A tyrosine on a β-strand, with hydrophobic and charged residues nearby, marked the binding site on the target, a universal stress protein from Halorubrum sp. SD690R.

Target sequence: MSLVVPFDDSALAKAALVRARQFDRVLNEGVRVVSVIPTQNIRYARERGWLGENEPFDGSQIVQSLRASALKLAPDAQFEYFVTRRSASSGTIAKQIRRFARDNDATIVFIGSKNAGRFAHALTVGSSVASGKKYDTMIITQPHLPEIRTLEQLDPSEEISGDQ

Starting nanobody (VHH) sequence: QVQLVESGGGLVRPGGSLRLSCAASGSIDSLIMMGWYRQAPGKQRELVARIAVGLPPDYADSVKGRFTISRDNAKNAVYLQMNSLKPEDTAVYYCNAQEDDEDGDQYWGQGTQVTVSS

This is the structural model for those sequences.
Amino acid sequence: MSLVVPFDDSALAKAALVRARQFDRVLNEGVRVVSVIPTQNIRYARERGWLGENEPFDGSQIVQSLRASALKLAPDAQFEYFVTRRSASSGTIAKQIRRFARDNDATIVFIGSKNAGRFAHALTVGSSVASGKKYDTMIITQPHLPEIRTLEQLDPSEEISGDQ
Amino acid sequence: QVQLVESGGGLVRPGGSLRLSCAASGSIDSLIMMGWYRQAPGKQRELVARIAVGLPPDYADSVKGRFTISRDNAKNAVYLQMNSLKPEDTAVYYCNAQEDDEDGDQYWGQGTQVTVSS
Repeated sequence: MSLVVPFDDSALAKAALVRARQFDRVLNEGVRVVSVIPTQNIRYARERGWLGENEPFDGSQIVQSLRASALKLAPDAQFEYFVTRRSASSGTIAKQIRRFARDNDATIVFIGSKNAGRFAHALTVGSSVASGKKYDTMIITQPHLPEIRTLEQLDPSEEISGDQ
Repeated sequence: QVQLVESGGGLVRPGGSLRLSCAASGSIDSLIMMGWYRQAPGKQRELVARIAVGLPPDYADSVKGRFTISRDNAKNAVYLQMNSLKPEDTAVYYCNAQEDDEDGDQYWGQGTQVTVSS
């Protein structure tokens, strides 16, 4: 079982990773981060901030940067990446992510997307992953999450039976 | 369909070397990524090294400088040269490949045991 986070280093993907880490404190399933890289696609990489304006495509540096950013937010997470053709569609990318979620027995996939709640724009990677079966999906639409209250304010005599 | 067969595992002393081989059947020109994973008893499978079209080889931090992945298109094979082996490298090593197609299908070998013991 695992908590799966598609990750492109966007603010929303970062927020999704933080939320997955918070859920992992309770679920203890482990966080798995997955990035999909269209090889040699300079435009795609620049749009995501993986490359500077005049930098050539450097897949090793891209992978290292994505891994470093993910592990900075979730040090105990496992990071995985896959490559696709330069011209891969969002559907192809989403299929890679859905397969990864299935192969890792995902219980929840945490997706950072402003567009996932807008059906008129349902052909994004995030919305295609959210249509997957065999896992629940949590959509993160805000880059700054409210602090999640803990159970620390509970009276110890009110412990949940069998939990913990 | 791609079929992967690993070989070259064995027992070696610390500081020794092994060369793992993975023979792919089918059209190897359709593979966009090949690599090696390992799994020690009681542990999760982890990436060791991979090589993908258009990217330089990628290595786990624990093996950088000691392991080298290479691909021989003429032989339809991928190799892992493992030098300066440590007891922590003891695991079953699996070859992995990803198709260059719309589905991005992945294939796994049966695994080859590597044992590093003092």

All structures and binding outcomes described here were computed rather than measured. Residues are numbered sequentially along each chain, not by an antibody scheme. Each design was made from, and compared with, the best one so far, called the template.

In the starting model, the binder's CDR2 lay against target Tyr81, Val83 and the segment from Phe57 to Ser60. CDR1 met target Val83 to Arg85, and three CDR3 aspartates paired with target Arg85, Lys95 and Arg99.

## Design 1: M33E

M33E was predicted to impair binding. Met33 in CDR1 had only grazed target Phe82 and Val83, and the variant could not be placed reliably on the target. A carboxylate may have been costly beside these hydrophobic residues. The template was unchanged.

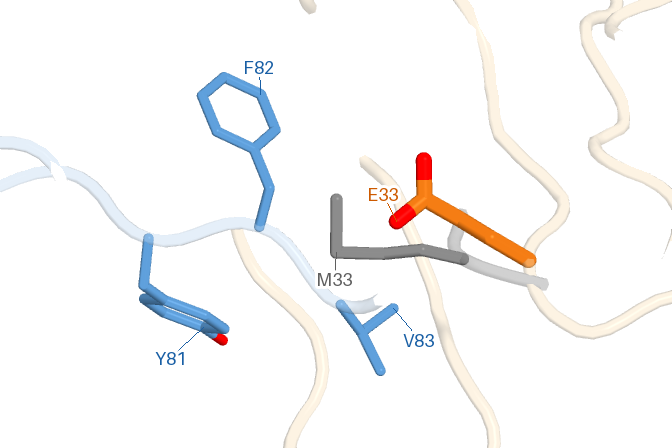
M33E is shown with the old side chain in gray, the new one in orange, and target Tyr81, Phe82 and Val83 in blue. Only one of the repeated predictions is pictured each time, with dashes for its possible hydrogen bonds; the text follows the consensus of the predictions, so the two can differ.

## Design 2: D105Y

Predicted affinity fell with D105Y, which was discarded. Asp105 in CDR3 had formed a salt bridge with target Arg99, whereas the tyrosine variant had no dependable binding mode. The added bulk, the lost charge or both could have been responsible.

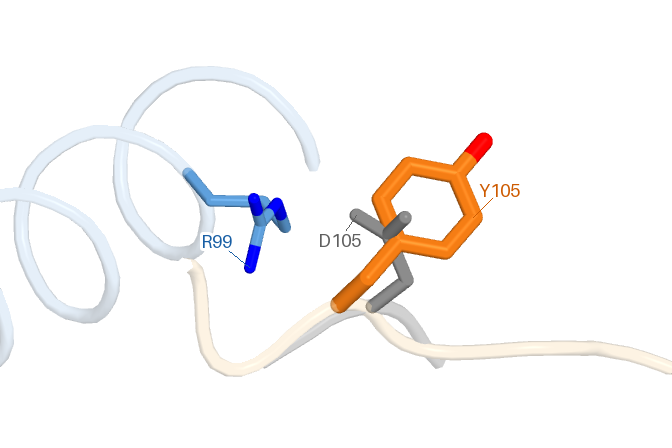
D105Y is shown beside target Arg99.

## Design 3: L55Q

L55Q was predicted to diminish binding and was not kept. Leu55 in CDR2 had rested against target Thr39, Phe57, Gly59 and Val83. Glutamine gave no convincing complex, suggesting that a polar amide suited this largely nonpolar patch poorly.

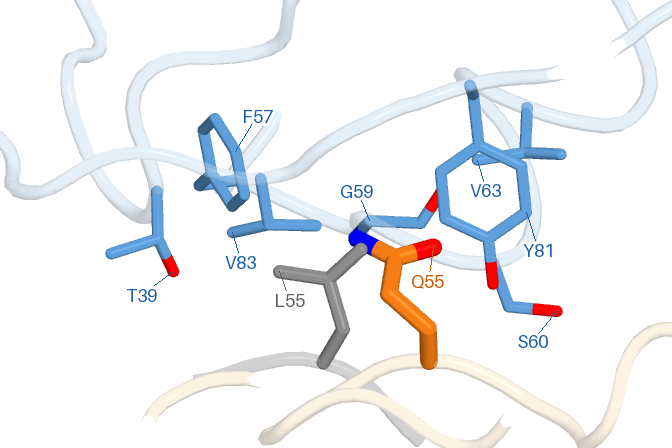
L55Q is shown among target residues including Thr39, Phe57, Gly59 and Val83.

## Design 4: D105N

D105N left predicted affinity essentially unchanged, and the template stayed. The binder's salt bridge to target Arg99 became a hydrogen bond. The charge therefore seemed dispensable, pointing to size or shape as the earlier difficulty with tyrosine.

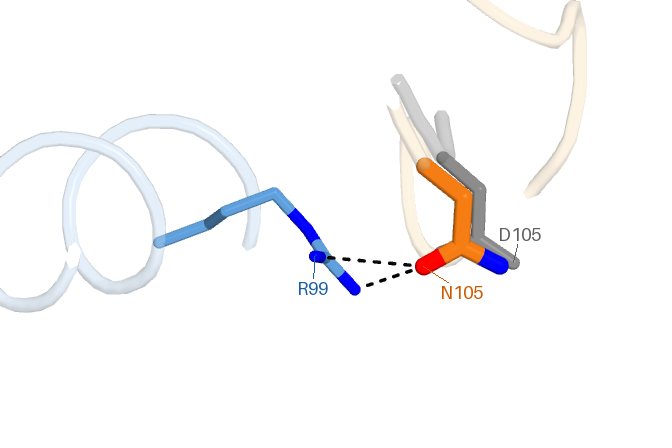
D105N is shown beside target Arg99.

## Design 5: I32V+L55P

I32V+L55P was predicted to impair binding and was set aside. Binder Ile32 had contacted target Val83, Thr84 and Arg85, while Leu55 covered the patch around target Phe57. No reliable placement emerged. Both substitutions trimmed hydrophobic side chains, but their effects could not be separated.

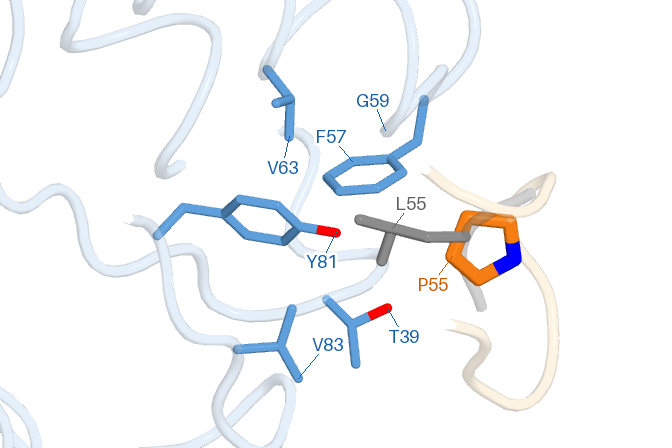
L55P, overlaid on the earlier design's pose, is shown near target Phe57, Gly59 and Val83.

## Design 6: A52F

A52F was predicted to improve binding, and this design became the template. Ala52 in CDR2 had reached only target Val83, whereas phenylalanine spanned Tyr81, Phe82 and Val83. Broader coverage of the strand apparently outweighed the loss of binder Ile32's contact with target Arg85 and of framework hydrogen bonds to target Glu80 and Gln78. Binder Glu102 also gained a backbone hydrogen bond to target Thr92.

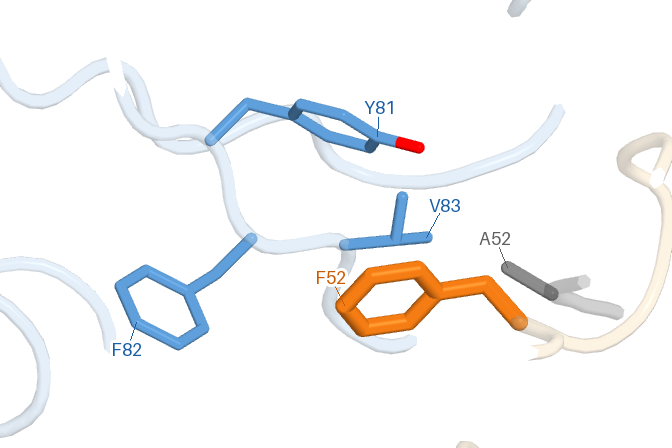
A52F is shown with target Tyr81, Phe82 and Val83.

## Design 7: F52I+Q98L+Q106E

With F52I+Q98L+Q106E, predicted affinity fell sharply, so the template was retained. Binder Phe52 had covered the target strand, binder Gln98 had hydrogen-bonded to target Gln96, and binder Gln106 had leaned on target Arg99. The variant yielded no trustworthy complex, and no single substitution could be blamed.

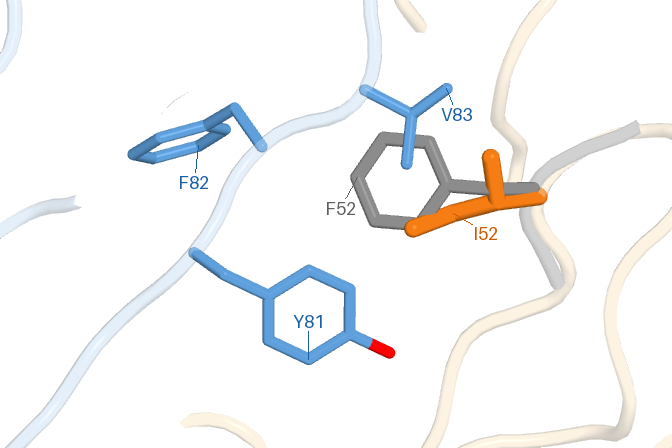
F52I, overlaid on the earlier design's pose, is shown with target Tyr81, Phe82 and Val83.

## Design 8: I32F+D103G

I32F+D103G was predicted to diminish binding greatly and was dropped. Binder Ile32 had sat against target Val83 and Thr84, and binder Asp103 had paired with target Lys95. The new contacts could not be established. Crowding by the ring and removal of the salt bridge were both plausible causes.

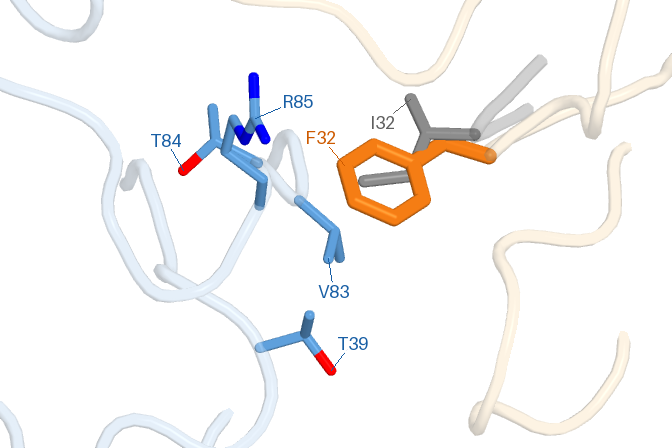
I32F is shown with target Thr39, Val83, Thr84 and Arg85.

## Design 9: L55P

L55P alone was predicted to impair binding severely and was not adopted. Binder Leu55 had contacted target Gly59, Tyr81 and Val83 in this template, but the proline variant lacked a well-defined position. Proline probably reached less of the patch and may also have distorted CDR2.

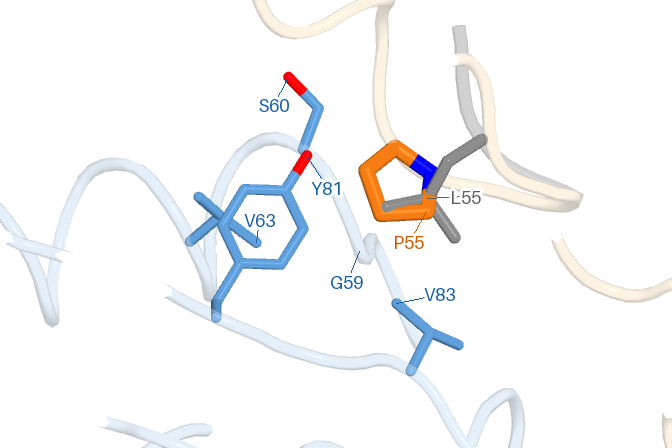
L55P is shown with target Gly59, Ser60, Val63, Tyr81 and Val83.

## Design 10: V53R+D101N

Predicted affinity rose with V53R+D101N, and both substitutions entered the template. Before and after, binder position 53 only brushed target Thr39, as position 101 did target Arg85, so their own contacts did not explain the gain. Binder Asp100 did regain the salt bridge to target Arg85 seen in the starting model, a possible indirect benefit.

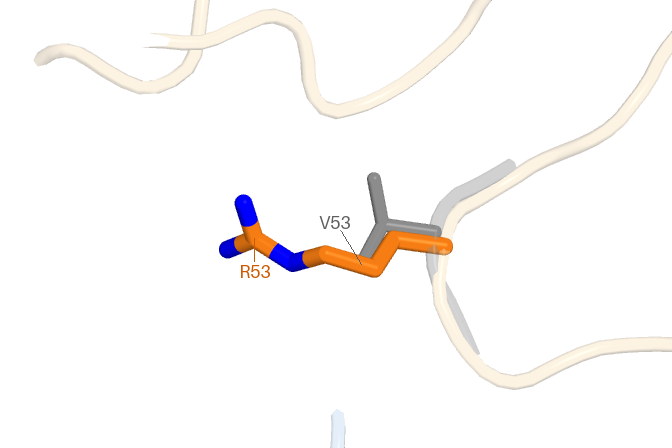
V53R is shown with no target residue close enough to be drawn.

## Design 11: I32Y+F52V+R53L

I32Y+F52V+R53L was predicted to diminish binding markedly, leaving the template in place. Binder Ile32 and Phe52 had together covered target Tyr81 to Thr84, while binder Arg53 made little contact. No credible complex was obtained. Enlarging one strand-facing side chain while shrinking the other may have spoiled the fit.

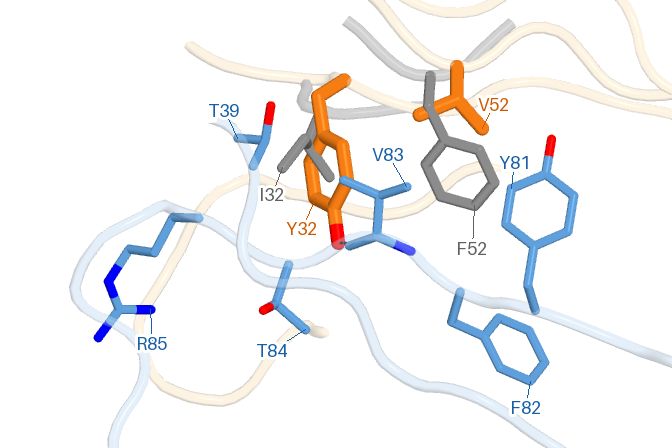
I32Y+F52V is shown with target Thr39 and Tyr81 to Arg85.

## Design 12: I32S+N101E

Predicted affinity fell steeply with I32S+N101E, and neither substitution was kept. The variant could not be positioned with confidence. Serine may have sacrificed binder Ile32's packing against target Val83 and Thr84. Binder Asn101 had scarcely met target Arg85, although an effect of glutamate in the already acidic CDR3 could not be excluded.

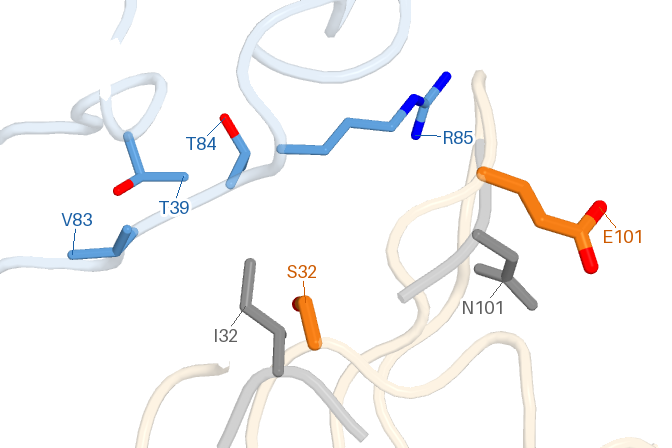
I32S+N101E is shown with target Thr39, Val83, Thr84 and Arg85.

## Design 13: L55F

L55F was predicted to boost binding and was carried forward. Binder Leu55 had touched target Gly59 and Val83; phenylalanine kept these and added Ile37, Phe57 and Val63. The ring seemed to fill the hydrophobic space between strands and helix better than leucine, consistent with the poor results for glutamine and proline. Binder Asp58, however, lost its hydrogen bond to target Tyr81.

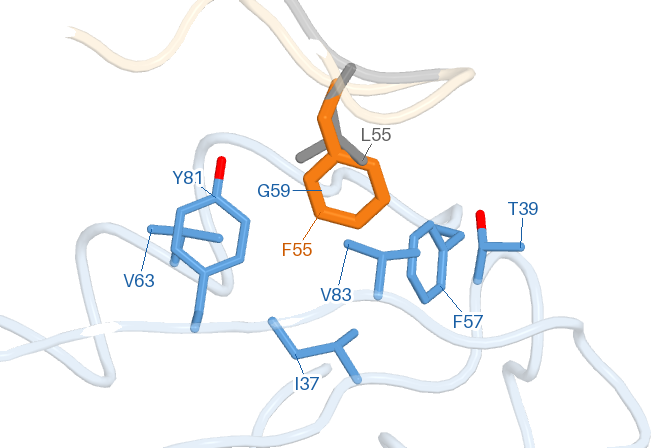
L55F is shown among target residues including Ile37, Phe57, Val63 and Val83.

## Design 14: F52L+G104K

F52L+G104K was predicted to impair binding strongly and was discarded. Binder Phe52 had lain along target Tyr81 to Val83, and the backbone of binder Gly104 had hydrogen-bonded to target Arg99. The variant's binding mode remained unresolved. Lysine may have been repelled by that arginine, or leucine may have fitted the strand less well.

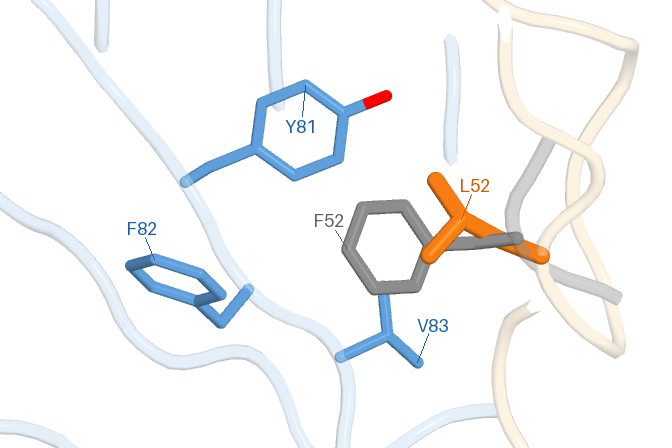
F52L is shown with target Tyr81, Phe82 and Val83.

## Design 15: F52I+P56R+Q106E

With F52I+P56R+Q106E, predicted affinity rose, giving a new template. Binder Arg56 kept proline's contact with target Ser60, added a backbone hydrogen bond to it, and formed a salt bridge with target Asp58. Binder Ile52 retained only target Val83, and Glu106 gave up glutamine's contact with target Arg99.

The binder also shifted, bringing its Ile32 and Arg53 onto target Thr39 and taking Ile32 off target Val83. Its Arg50 left target Glu80 and bonded to the side chain of target Tyr81 instead of the backbone. The new charge pair was a plausible source of the gain, but was not tested alone.

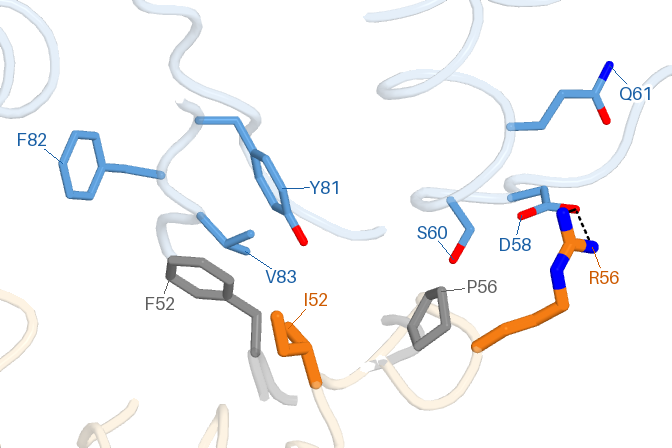
F52I+P56R is shown with target Asp58, Ser60, Gln61 and Tyr81 to Val83.

## Design 16: R53L+N101Q

R53L+N101Q was predicted to diminish binding greatly and was not retained. Binder Leu53 preserved the backbone hydrogen bond to target Thr39 but lost arginine's packing against Gln40, and binder Gln101 lost asparagine's faint contact with target Arg85. Hydrogen bonds to target Tyr81, Val83 and Ser89 also disappeared, suggesting a wider disturbance, although binder Ile32 returned to target Val83.

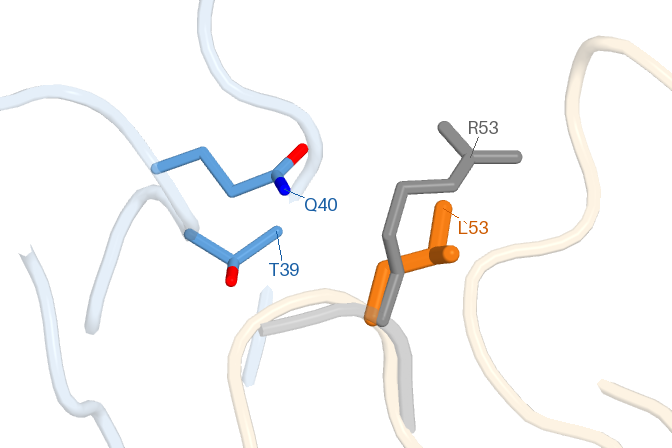
R53L is shown with target Thr39 and Gln40.

## Design 17: R50G

Predicted affinity fell sharply with R50G, and the template stood. Binder Arg50 had hydrogen-bonded to target Tyr81, whereas glycine made no lasting contact. Binder Asp58 also lost its bond to that tyrosine, and packing against target Thr39 and Gln40 lapsed. The arginine therefore appeared to help seat the surrounding interface.

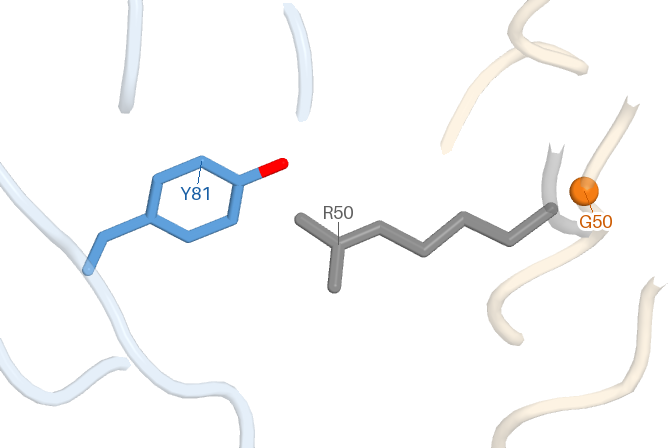
R50G is shown beside target Tyr81.

## Resulting design and site preferences

Design 15 was the best overall, differing from the start by A52I+V53R+L55F+P56R+D101N+Q106E. Its predicted binding was far better than that of the starting nanobody, although the interface was modelled with only moderate confidence.

Final sequence: QVQLVESGGGLVRPGGSLRLSCAASGSIDSLIMMGWYRQAPGKQRELVARIIRGFRPDYADSVKGRFTISRDNAKNAVYLQMNSLKPEDTAVYYCNAQEDNEDGDEYWGQGTQVTVSS

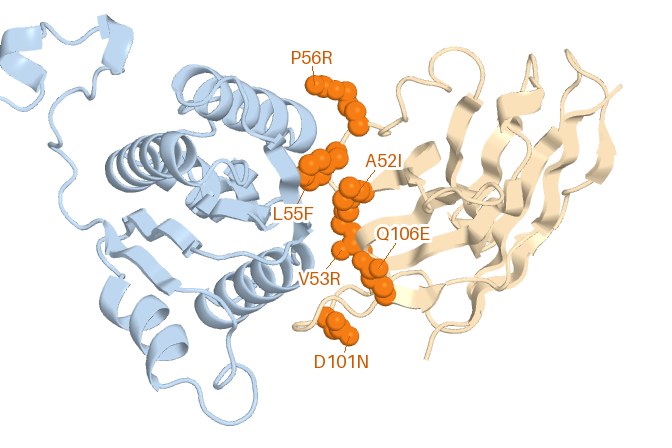
The whole final complex is shown with the target in pale blue, the binder in pale orange and the side chains that differ from the start as orange spheres.

The predictions favored an interface centered on CDR2. The clearest preferences were for a large hydrophobic side chain at binder position 55, facing target Ile37, Val63 and Val83, and for arginine at position 50, bonding to target Tyr81. At binder position 52, phenylalanine outperformed alanine, while isoleucine served in one combination. Less directly, the results supported binder Ile32 against target Thr84, Arg53 beside target Gln40 and Arg56 opposite target Asp58, with acidic residues at binder positions 100 and 103 facing target Arg85 and Lys95.

The predictions disfavored glutamine or proline at binder position 55, glycine at 50, glutamate at 33 and tyrosine at 105. Every design that replaced Ile32 or introduced Leu53 also fared worse, though always alongside other substitutions.